Shaping a minibinder for a family 43 glycosylhydrolase

The surface this binder covers is a stretch of exposed strand edges and loops, with hydrophobic patches set among charged side chains. It belongs to a family 43 glycosylhydrolase from Lachnospiraceae. All structures and binding effects here are model predictions, and experiments could show something different.

The target sequence: MIKILDGDCPDPAVFREGDTFYLTYSSGPYYPGLPICSSTDLVNWKMETYAVKDFEGKEIWAPDFFKYKDNKYYIYFSGAGTNWVIWSEHIQGPWSEPIDLKVGYIDPGHVTDEEGKRYLLLSGGHIVPLAADGLSIDLEPQNTNAYDGFLSVRPGVFARGSGQAVVSEIEYRTI

The 71-residue starting binder: GIKIRFEESDDGLSVQVIDADGNVRGSNSIPADILRNSDRVLVNPEGIDPNDPSLPKSLLIDLRALPRKIR

Backbone model:
Amino acid sequence: MIKILDGDCPDPAVFREGDTFYLTYSSGPYYPGLPICSSTDLVNWKMETYAVKDFEGKEIWAPDFFKYKDNKYYIYFSGAGTNWVIWSEHIQGPWSEPIDLKVGYIDPGHVTDEEGKRYLLLSGGHIVPLAADGLSIDLEPQNTNAYDGFLSVRPGVFARGSGQAVVSEIEYRTI
Amino acid sequence: GIKIRFEESDDGLSVQVIDADGNVRGSNSIPADILRNSDRVLVNPEGIDPNDPSLPKSLLIDLRALPRKIR
Repeated sequence: MIKILDGDCPDPAVFREGDTFYLTYSSGPYYPGLPICSSTDLVNWKMETYAVKDFEGKEIWAPDFFKYKDNKYYIYFSGAGTNWVIWSEHIQGPWSEPIDLKVGYIDPGHVTDEEGKRYLLLSGGHIVPLAADGLSIDLEPQNTNAYDGFLSVRPGVFARGSGQAVVSEIEYRTI
Repeated sequence: GIKIRFEESDDGLSVQVIDADGNVRGSNSIPADILRNSDRVLVNPEGIDPNDPSLPKSLLIDLRALPRKIR
């Protein structure tokens, strides 16, 4: 059992698969990069692997980590002035070589829309469309509106429009 | 201000934009399949008047922040 949330685990990204939580964090200049850990209780963590063995000394920051409906695990991260993606069919690997998405900003986050289309959320509220496989930016002109910034209206809800939406209430019901 | 109403059912999550008078000005739904496979969702409510600056055209929702049962 490795105690990994008690110290230098910056920018942790965690998701749940079944009864297991998986975590990675910014590895910065240290290699191997993107340590992956697992837990069943969010307290006791087991070291599983490192997603990046070598990245030519580049720093690795701000990961987003999840399993998508294609049964692949993805890590999006910032490094060397751009944003990257790696993927694997298994937590233990093999993990892909990092793919340069050729998009600026930092703090990447994966987003889907109501139709299942994929986007990358970036710092400053920027959102850019991704190709269906999540491994490149979709540069089609009709998708350029995804570059418009979002403004936070409540924790966890962000709005975009032609003006200022003032949200006074969030209501959640289970039917 | 406006209200954002979320209603979760076995089929997914409905999202409504409601104005100060209580009128639904836009709505959409997120299928259960997308809810189970996403941490963040972009929703484009249908019916929003694009020229009304008080209404959002898009909502970005961090599903991890919602008390949802579908995961």

Each step makes several replacements in the best design so far, called the reference. Replacements are always in the binder, and target residues are marked as such.

What is the verdict on I4L+N37Y+L60M? I4, in the first strand, rests on target V167 and I170. N37, in the helix, touches target K69, and L60, in the fifth strand, contacts target V111, L121, F150 and F158. The prediction is favourable, and this variant becomes the reference. L4 loses target I170, Y37 adds target Y68, and M60 keeps the same partners. The tyrosine's broader surface may help, but the credit cannot be divided.

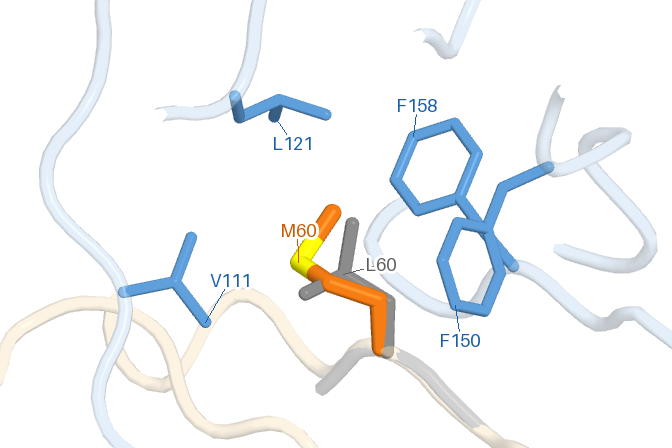
L60M beside target V111, L121, F150 and F158, with the old side chain gray, the new one orange and the target's residues blue. These views use one predicted model apiece and draw its polar contacts as dashes; a bond that most other predictions lack is treated as absent in the text.

Should we expect I34N+L42M+P53N to boost binding? Helix residue I34 lies against target E114, E115 and G116. L42, in the fourth strand, sits on target D113, Y119 and F150, while loop residue P53 only grazes the target. No, expect a steep decline. The model cannot place this variant reliably, so its contacts are unknown. A polar asparagine at 34 or a more flexible chain at 42 could weaken the packing.

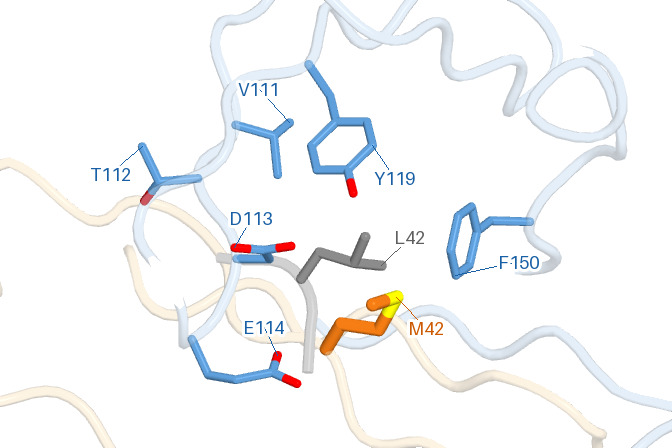
L42M laid onto the reference pose, near target D113, Y119 and F150.

How does I34V+R40Y+M60E compare with the reference? Besides the helix contact at I34, it changes R40, a fourth-strand residue salt-bridged to target D64, and M60 in its hydrophobic patch. It is predicted to bind far more weakly, and no dependable pose emerges. Tyrosine cannot form the salt bridge, and glutamate would put a charge among nonpolar side chains. Either could be costly.

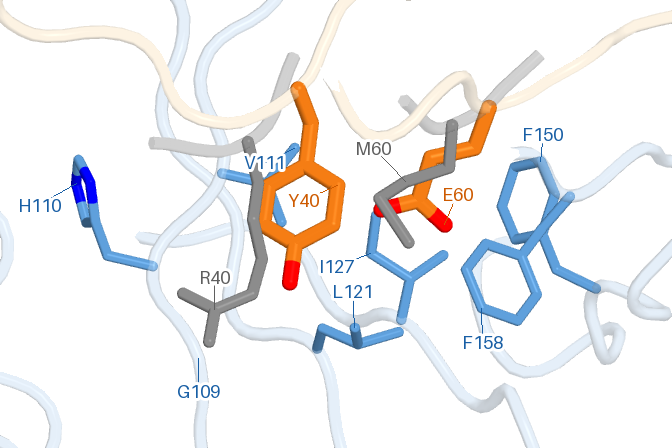
M60E and R40Y laid onto the reference pose, near target V111, L121, F150 and F158.

How should we judge E8A+R40Q+K57R? E8, in the first strand, hydrogen-bonds to target Y172, R40 pairs with target D64, and K57, in the fifth strand, touches target G161. The prediction is strongly unfavourable, with the binder's placement uncertain. Alanine has no side chain group for hydrogen bonding and glutamine has no charge, so lost polar contacts are a plausible cause.

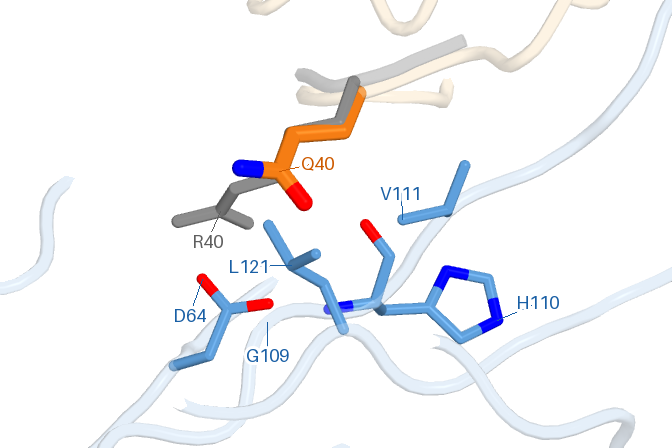
R40Q laid onto the reference pose, near target D64, G109 and V111.

Is a boost likely from E7Y+R40Y+L66I? First-strand E7 forms a salt bridge with target R173, R40 forms one with target D64, and loop residue L66 leans on target Y172. No, a large drop is predicted. Y7 hydrogen-bonds to target R173 and reaches I175, Y40 lies on target V111 and L121, and I66 keeps its partner. The salt bridges are gone, and the added packing apparently does not make up for them.

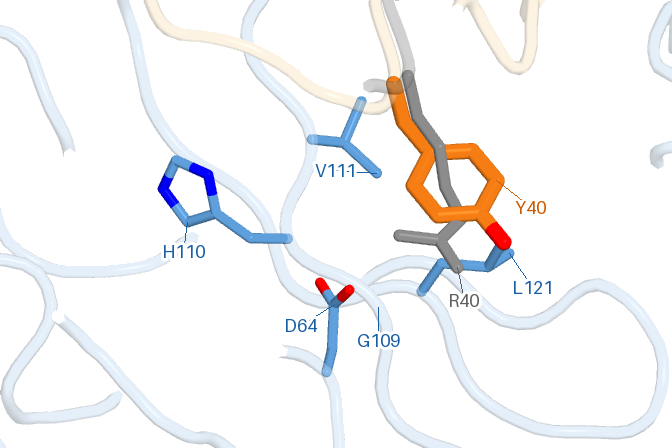
R40Y with target D64, G109, V111 and L121.

How well does L4R+N28S+D62A bind beside the reference? L4 rests on target V167, third-strand N28 hydrogen-bonds to target E114, and fifth-strand D62 meets target G156. Modelled binding is much weaker, with no trustworthy pose. Arginine may be a poor fit for the nonpolar spot at 4, and serine may be too short to reach target E114.

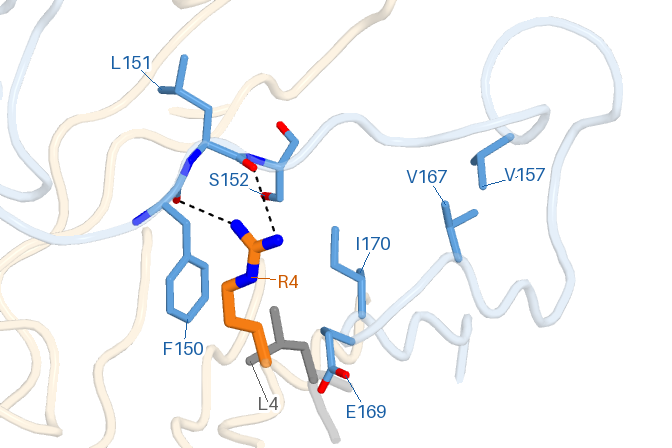
L4R among target V157, V167, E169 and I170.

What verdict does F6Y+Y37F+R40M earn? First-strand F6 lies on target I170 and Y172, Y37 on target Y68 and K69, and R40 reaches target D64. Predicted binding falls sharply. Both aromatic replacements keep their partners, while M40 retains target V111 but loses D64 and G109. That points to the arginine, since methionine offers a long chain without the charge, though the hydroxyl changes could also matter.

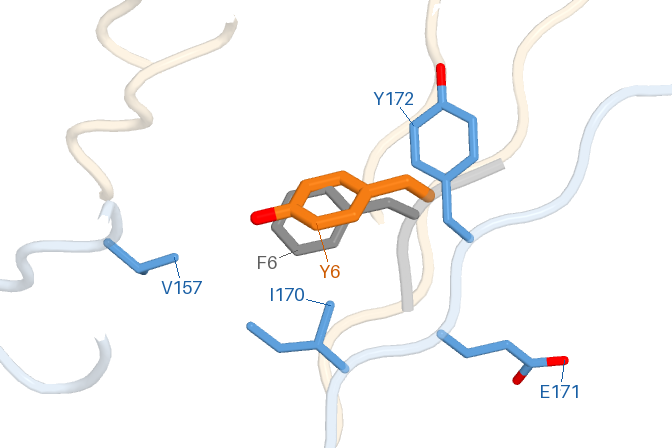
F6Y with target V157, I170, E171 and Y172.

Should L4I+S38A+L42F improve binding? L4 touches target V167, loop residue S38 hydrogen-bonds to target T112, and L42 fits against target D113, Y119 and F150. No, expect a large loss, with no clear docking position. Alanine removes the hydrogen-bonding hydroxyl, and a rigid ring may not fit where the leucine sits.

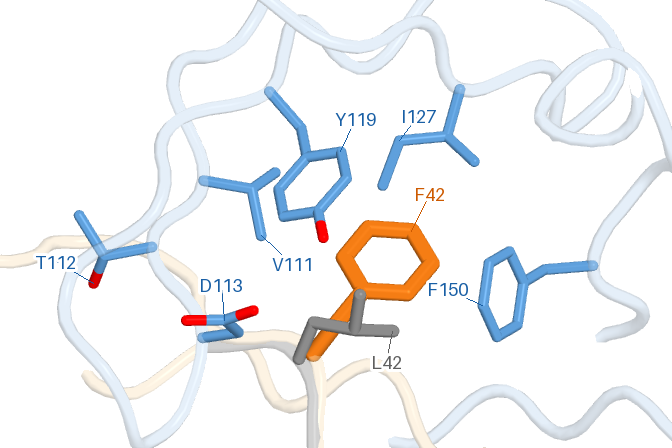
L42F laid onto the reference pose, near target D113, Y119, I127 and F150.

Where does V41L+P53S+L59V stand against the reference? Fourth-strand V41 and loop residue P53 only skim the target, and fifth-strand L59 touches target A159. It is predicted to bind about as well, so the reference stays. L41 remains marginal, S53 settles against target Q164, and V59 shifts to target V153. These positions seem to tolerate modest changes, perhaps because they contribute little packing.

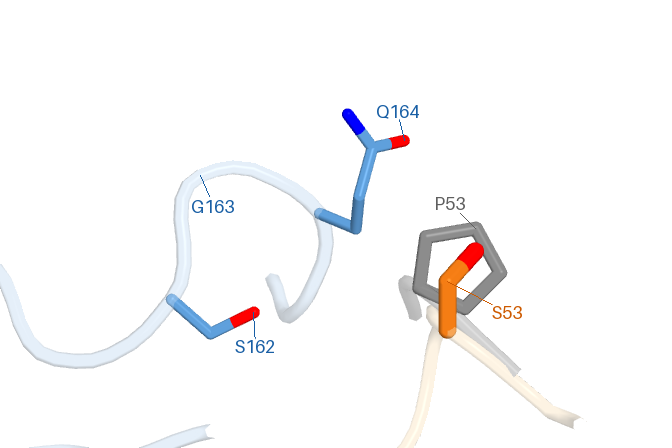
P53S beside target S162, G163 and Q164.

What should we make of I34F+L42K+R68S? I34 covers the target loop around E115, L42 contacts target Y119 and F150, and loop residue R68 brushes target Y172. The computed result is very unfavourable, and the pose is unresolved. Lysine would bring a charge to an aromatic patch, while phenylalanine may crowd the helix contact.

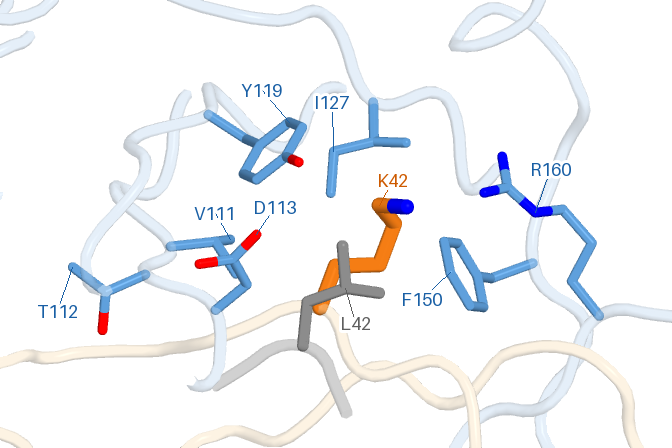
L42K laid onto the reference pose, near target D113, Y119, F150 and R160.

Can we expect a gain from L4I+L42F+R64A? L4 sits on target V167 and L42 on target Y119 and F150, while loop residue R64 has no consistent partner. No, the model predicts a steep decline and finds no reliable pose. This variant keeps S38, so the earlier loss with L4I and L42F need not have come from S38A. The shared pair is the likelier cause.

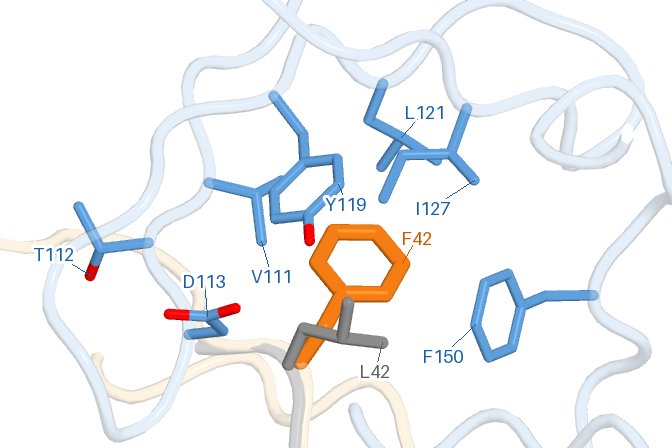
L42F laid onto the reference pose, near target V111, Y119, L121 and F150.

How does L4I+L42W+N51D measure up? The same leucines change, at target V167 and at target Y119 and F150, along with loop residue N51, which grazes target S162. Binding is expected to be far weaker, again without a settled pose. Tryptophan may be too bulky at 42, but each aromatic tried there comes with L4I, so their effects cannot be separated.

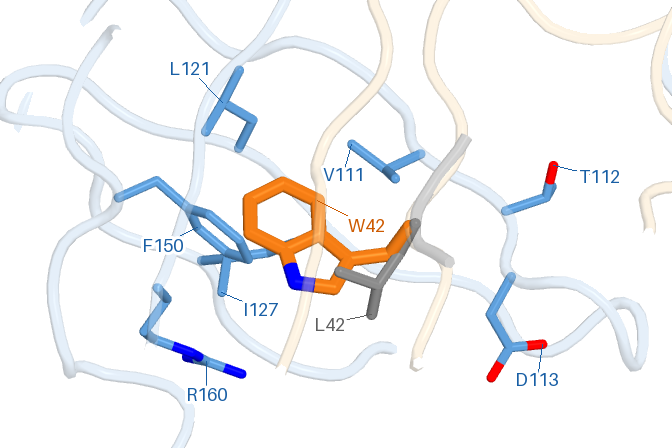
L42W laid onto the reference pose, near target V111, L121, I127 and F150.

What is the verdict on S9K+S58Q+P67G? First-strand S9 touches target I175, fifth-strand S58 touches target F150, and loop residue P67 rests on target Y172. It is favourable: predicted binding goes up, and this becomes the reference. K9 keeps its partner, Q58 reaches target Y147 as well as F150, and G67 largely lets go of target Y172. Elsewhere, L4 now meets target I170. Glutamine's longer reach is a plausible benefit, though it is not tested alone.

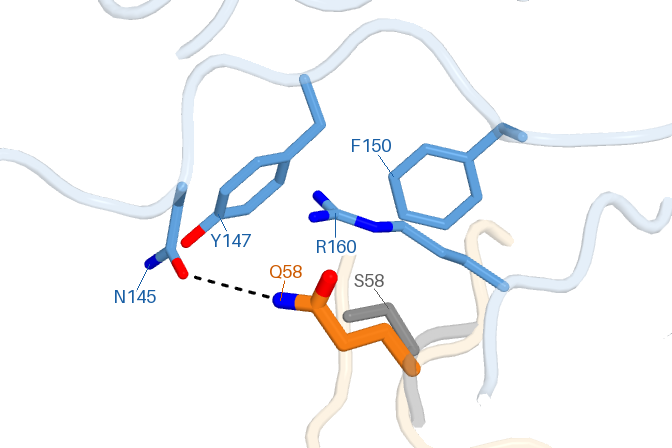
S58Q with target N145, Y147, F150 and R160.

Should we expect L4I+Y37N+M60L to help? L4 now contacts target V167 and I170, Y37 contacts target Y68 and K69, and M60 contacts target V111, L121, I127 and F158. No, a large decline is predicted, with an uncertain pose. These replacements undo the first step, which supports keeping that trio without showing which member matters. The starting design docks with these same residues, so their effect probably depends on the rest of the binder.

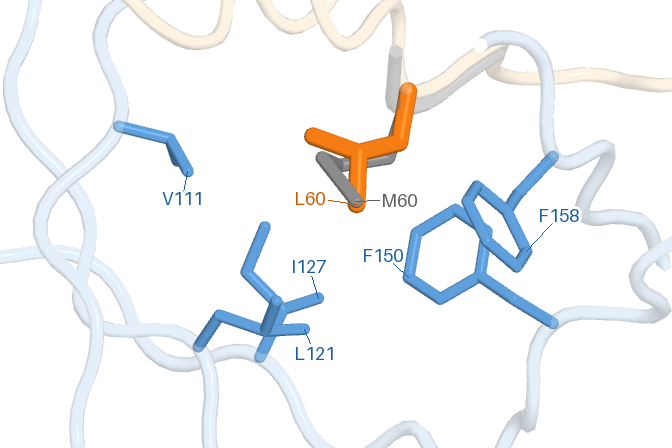
M60L with target V111, L121, I127, F150 and F158.

How does F6L+E8N+P31I bind relative to the reference? F6 lies on target I170 and Y172, E8 hydrogen-bonds to target Y172, and third-strand P31 touches target E114. Far more weakly, the model predicts. N8 keeps the hydrogen bond, but L6 loses target I170 and I31 makes no lasting contact. The binder's tail also loses contacts with target R16 and L42. Leucine may be too small to fill the space of the ring.

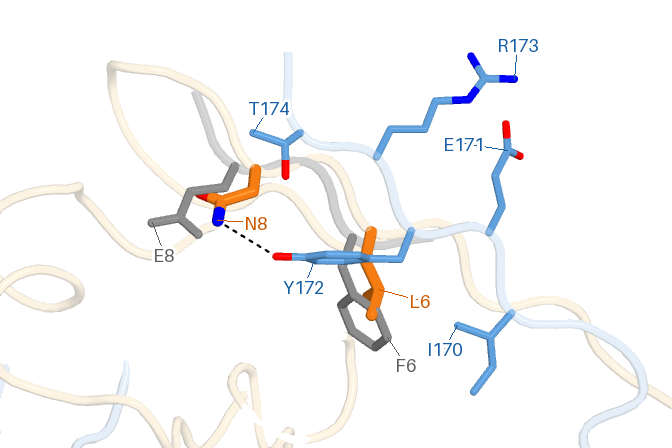
E8N and F6L along target I170, Y172, R173 and T174.

How would you rate L4S+N51Y+G67W? L4 rests on target V167 and I170, while N51 and G67 make only glancing contact with target S162 and Y172, respectively. The prediction is strongly unfavourable, and no convincing pose appears. Serine would give up hydrophobic packing, and large rings may disturb the loops.

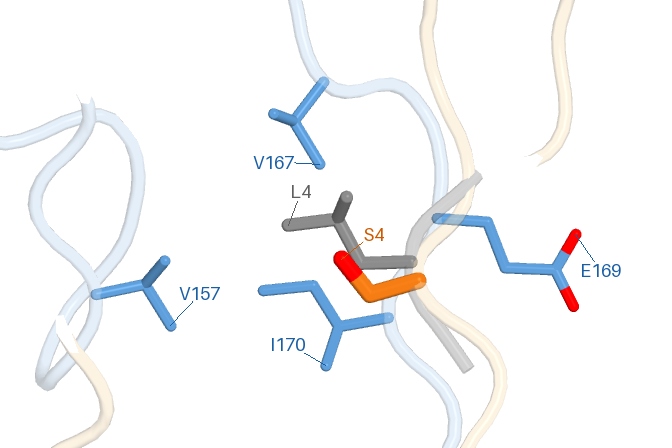
L4S laid onto the reference pose, near target V157, V167, E169 and I170.

Will I34V+P50G+R71I boost binding? I34 packs against target T112 and E114 through G116. In the loops, the backbones of P50 and R71 hydrogen-bond to target S162 and R16, respectively. No, expect a decline. G50 keeps its bond, I71 trades its bond for packing on target V14 and L42, and V34 scarcely reaches the target. The shorter valine may leave a gap.

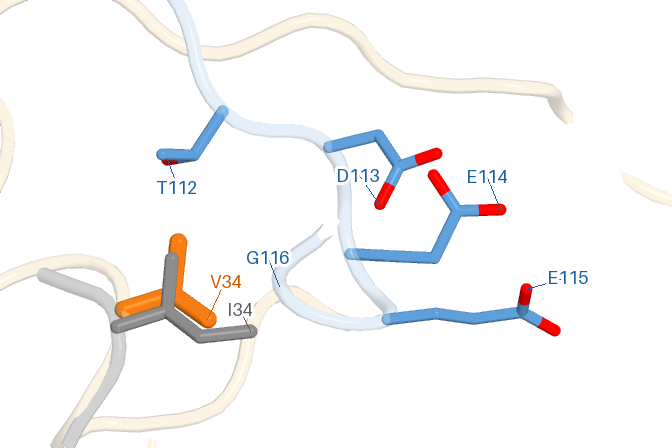
I34V beside target T112, D113, E114, E115 and G116.

The best design carries I4L+S9K+N37Y+S58Q+L60M+P67G. It is predicted to bind far better than the start, with a confidently modelled interface.

Its sequence: GIKLRFEEKDDGLSVQVIDADGNVRGSNSIPADILRYSDRVLVNPEGIDPNDPSLPKQLMIDLRALGRKIR

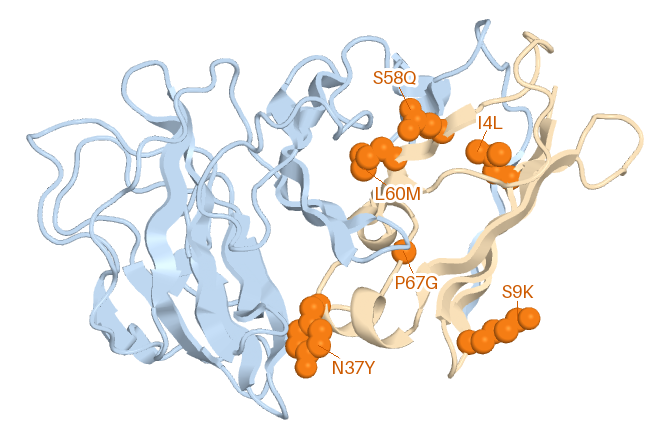
The final complex, with the target pale blue, the binder pale orange and the side chains that differ from the start as orange spheres.

The predictions favour a binder that pairs its backbone with the target's strands: the first strand along target E169 to R173, the fourth at target T112, and the fifth around target F158 and R160. Nonpolar side chains fill in around this framework, with leucine at 4 and phenylalanine at 6 on target I170, isoleucine at 34 on the loop around target E115, leucine at 42 on target Y119 and F150, and methionine at 60 on target V111, L121 and F158. Tyrosine at 37 and glutamine at 58 extend the contact to target aromatics.

The favoured charges complement the target, with arginine at 40 for target D64, basic residues at 3 and 5 for target E169 and E171, and glutamate at 7 for target R173. Every variant that replaces R40 or L42 is predicted to bind much more weakly, and every one that replaces I34 also loses ground. The predictions argue against changing those residues or putting polar or charged side chains at 4 and 60, while 41, 53 and 59 look more forgiving. Because replacements always come in groups, these preferences remain inferences.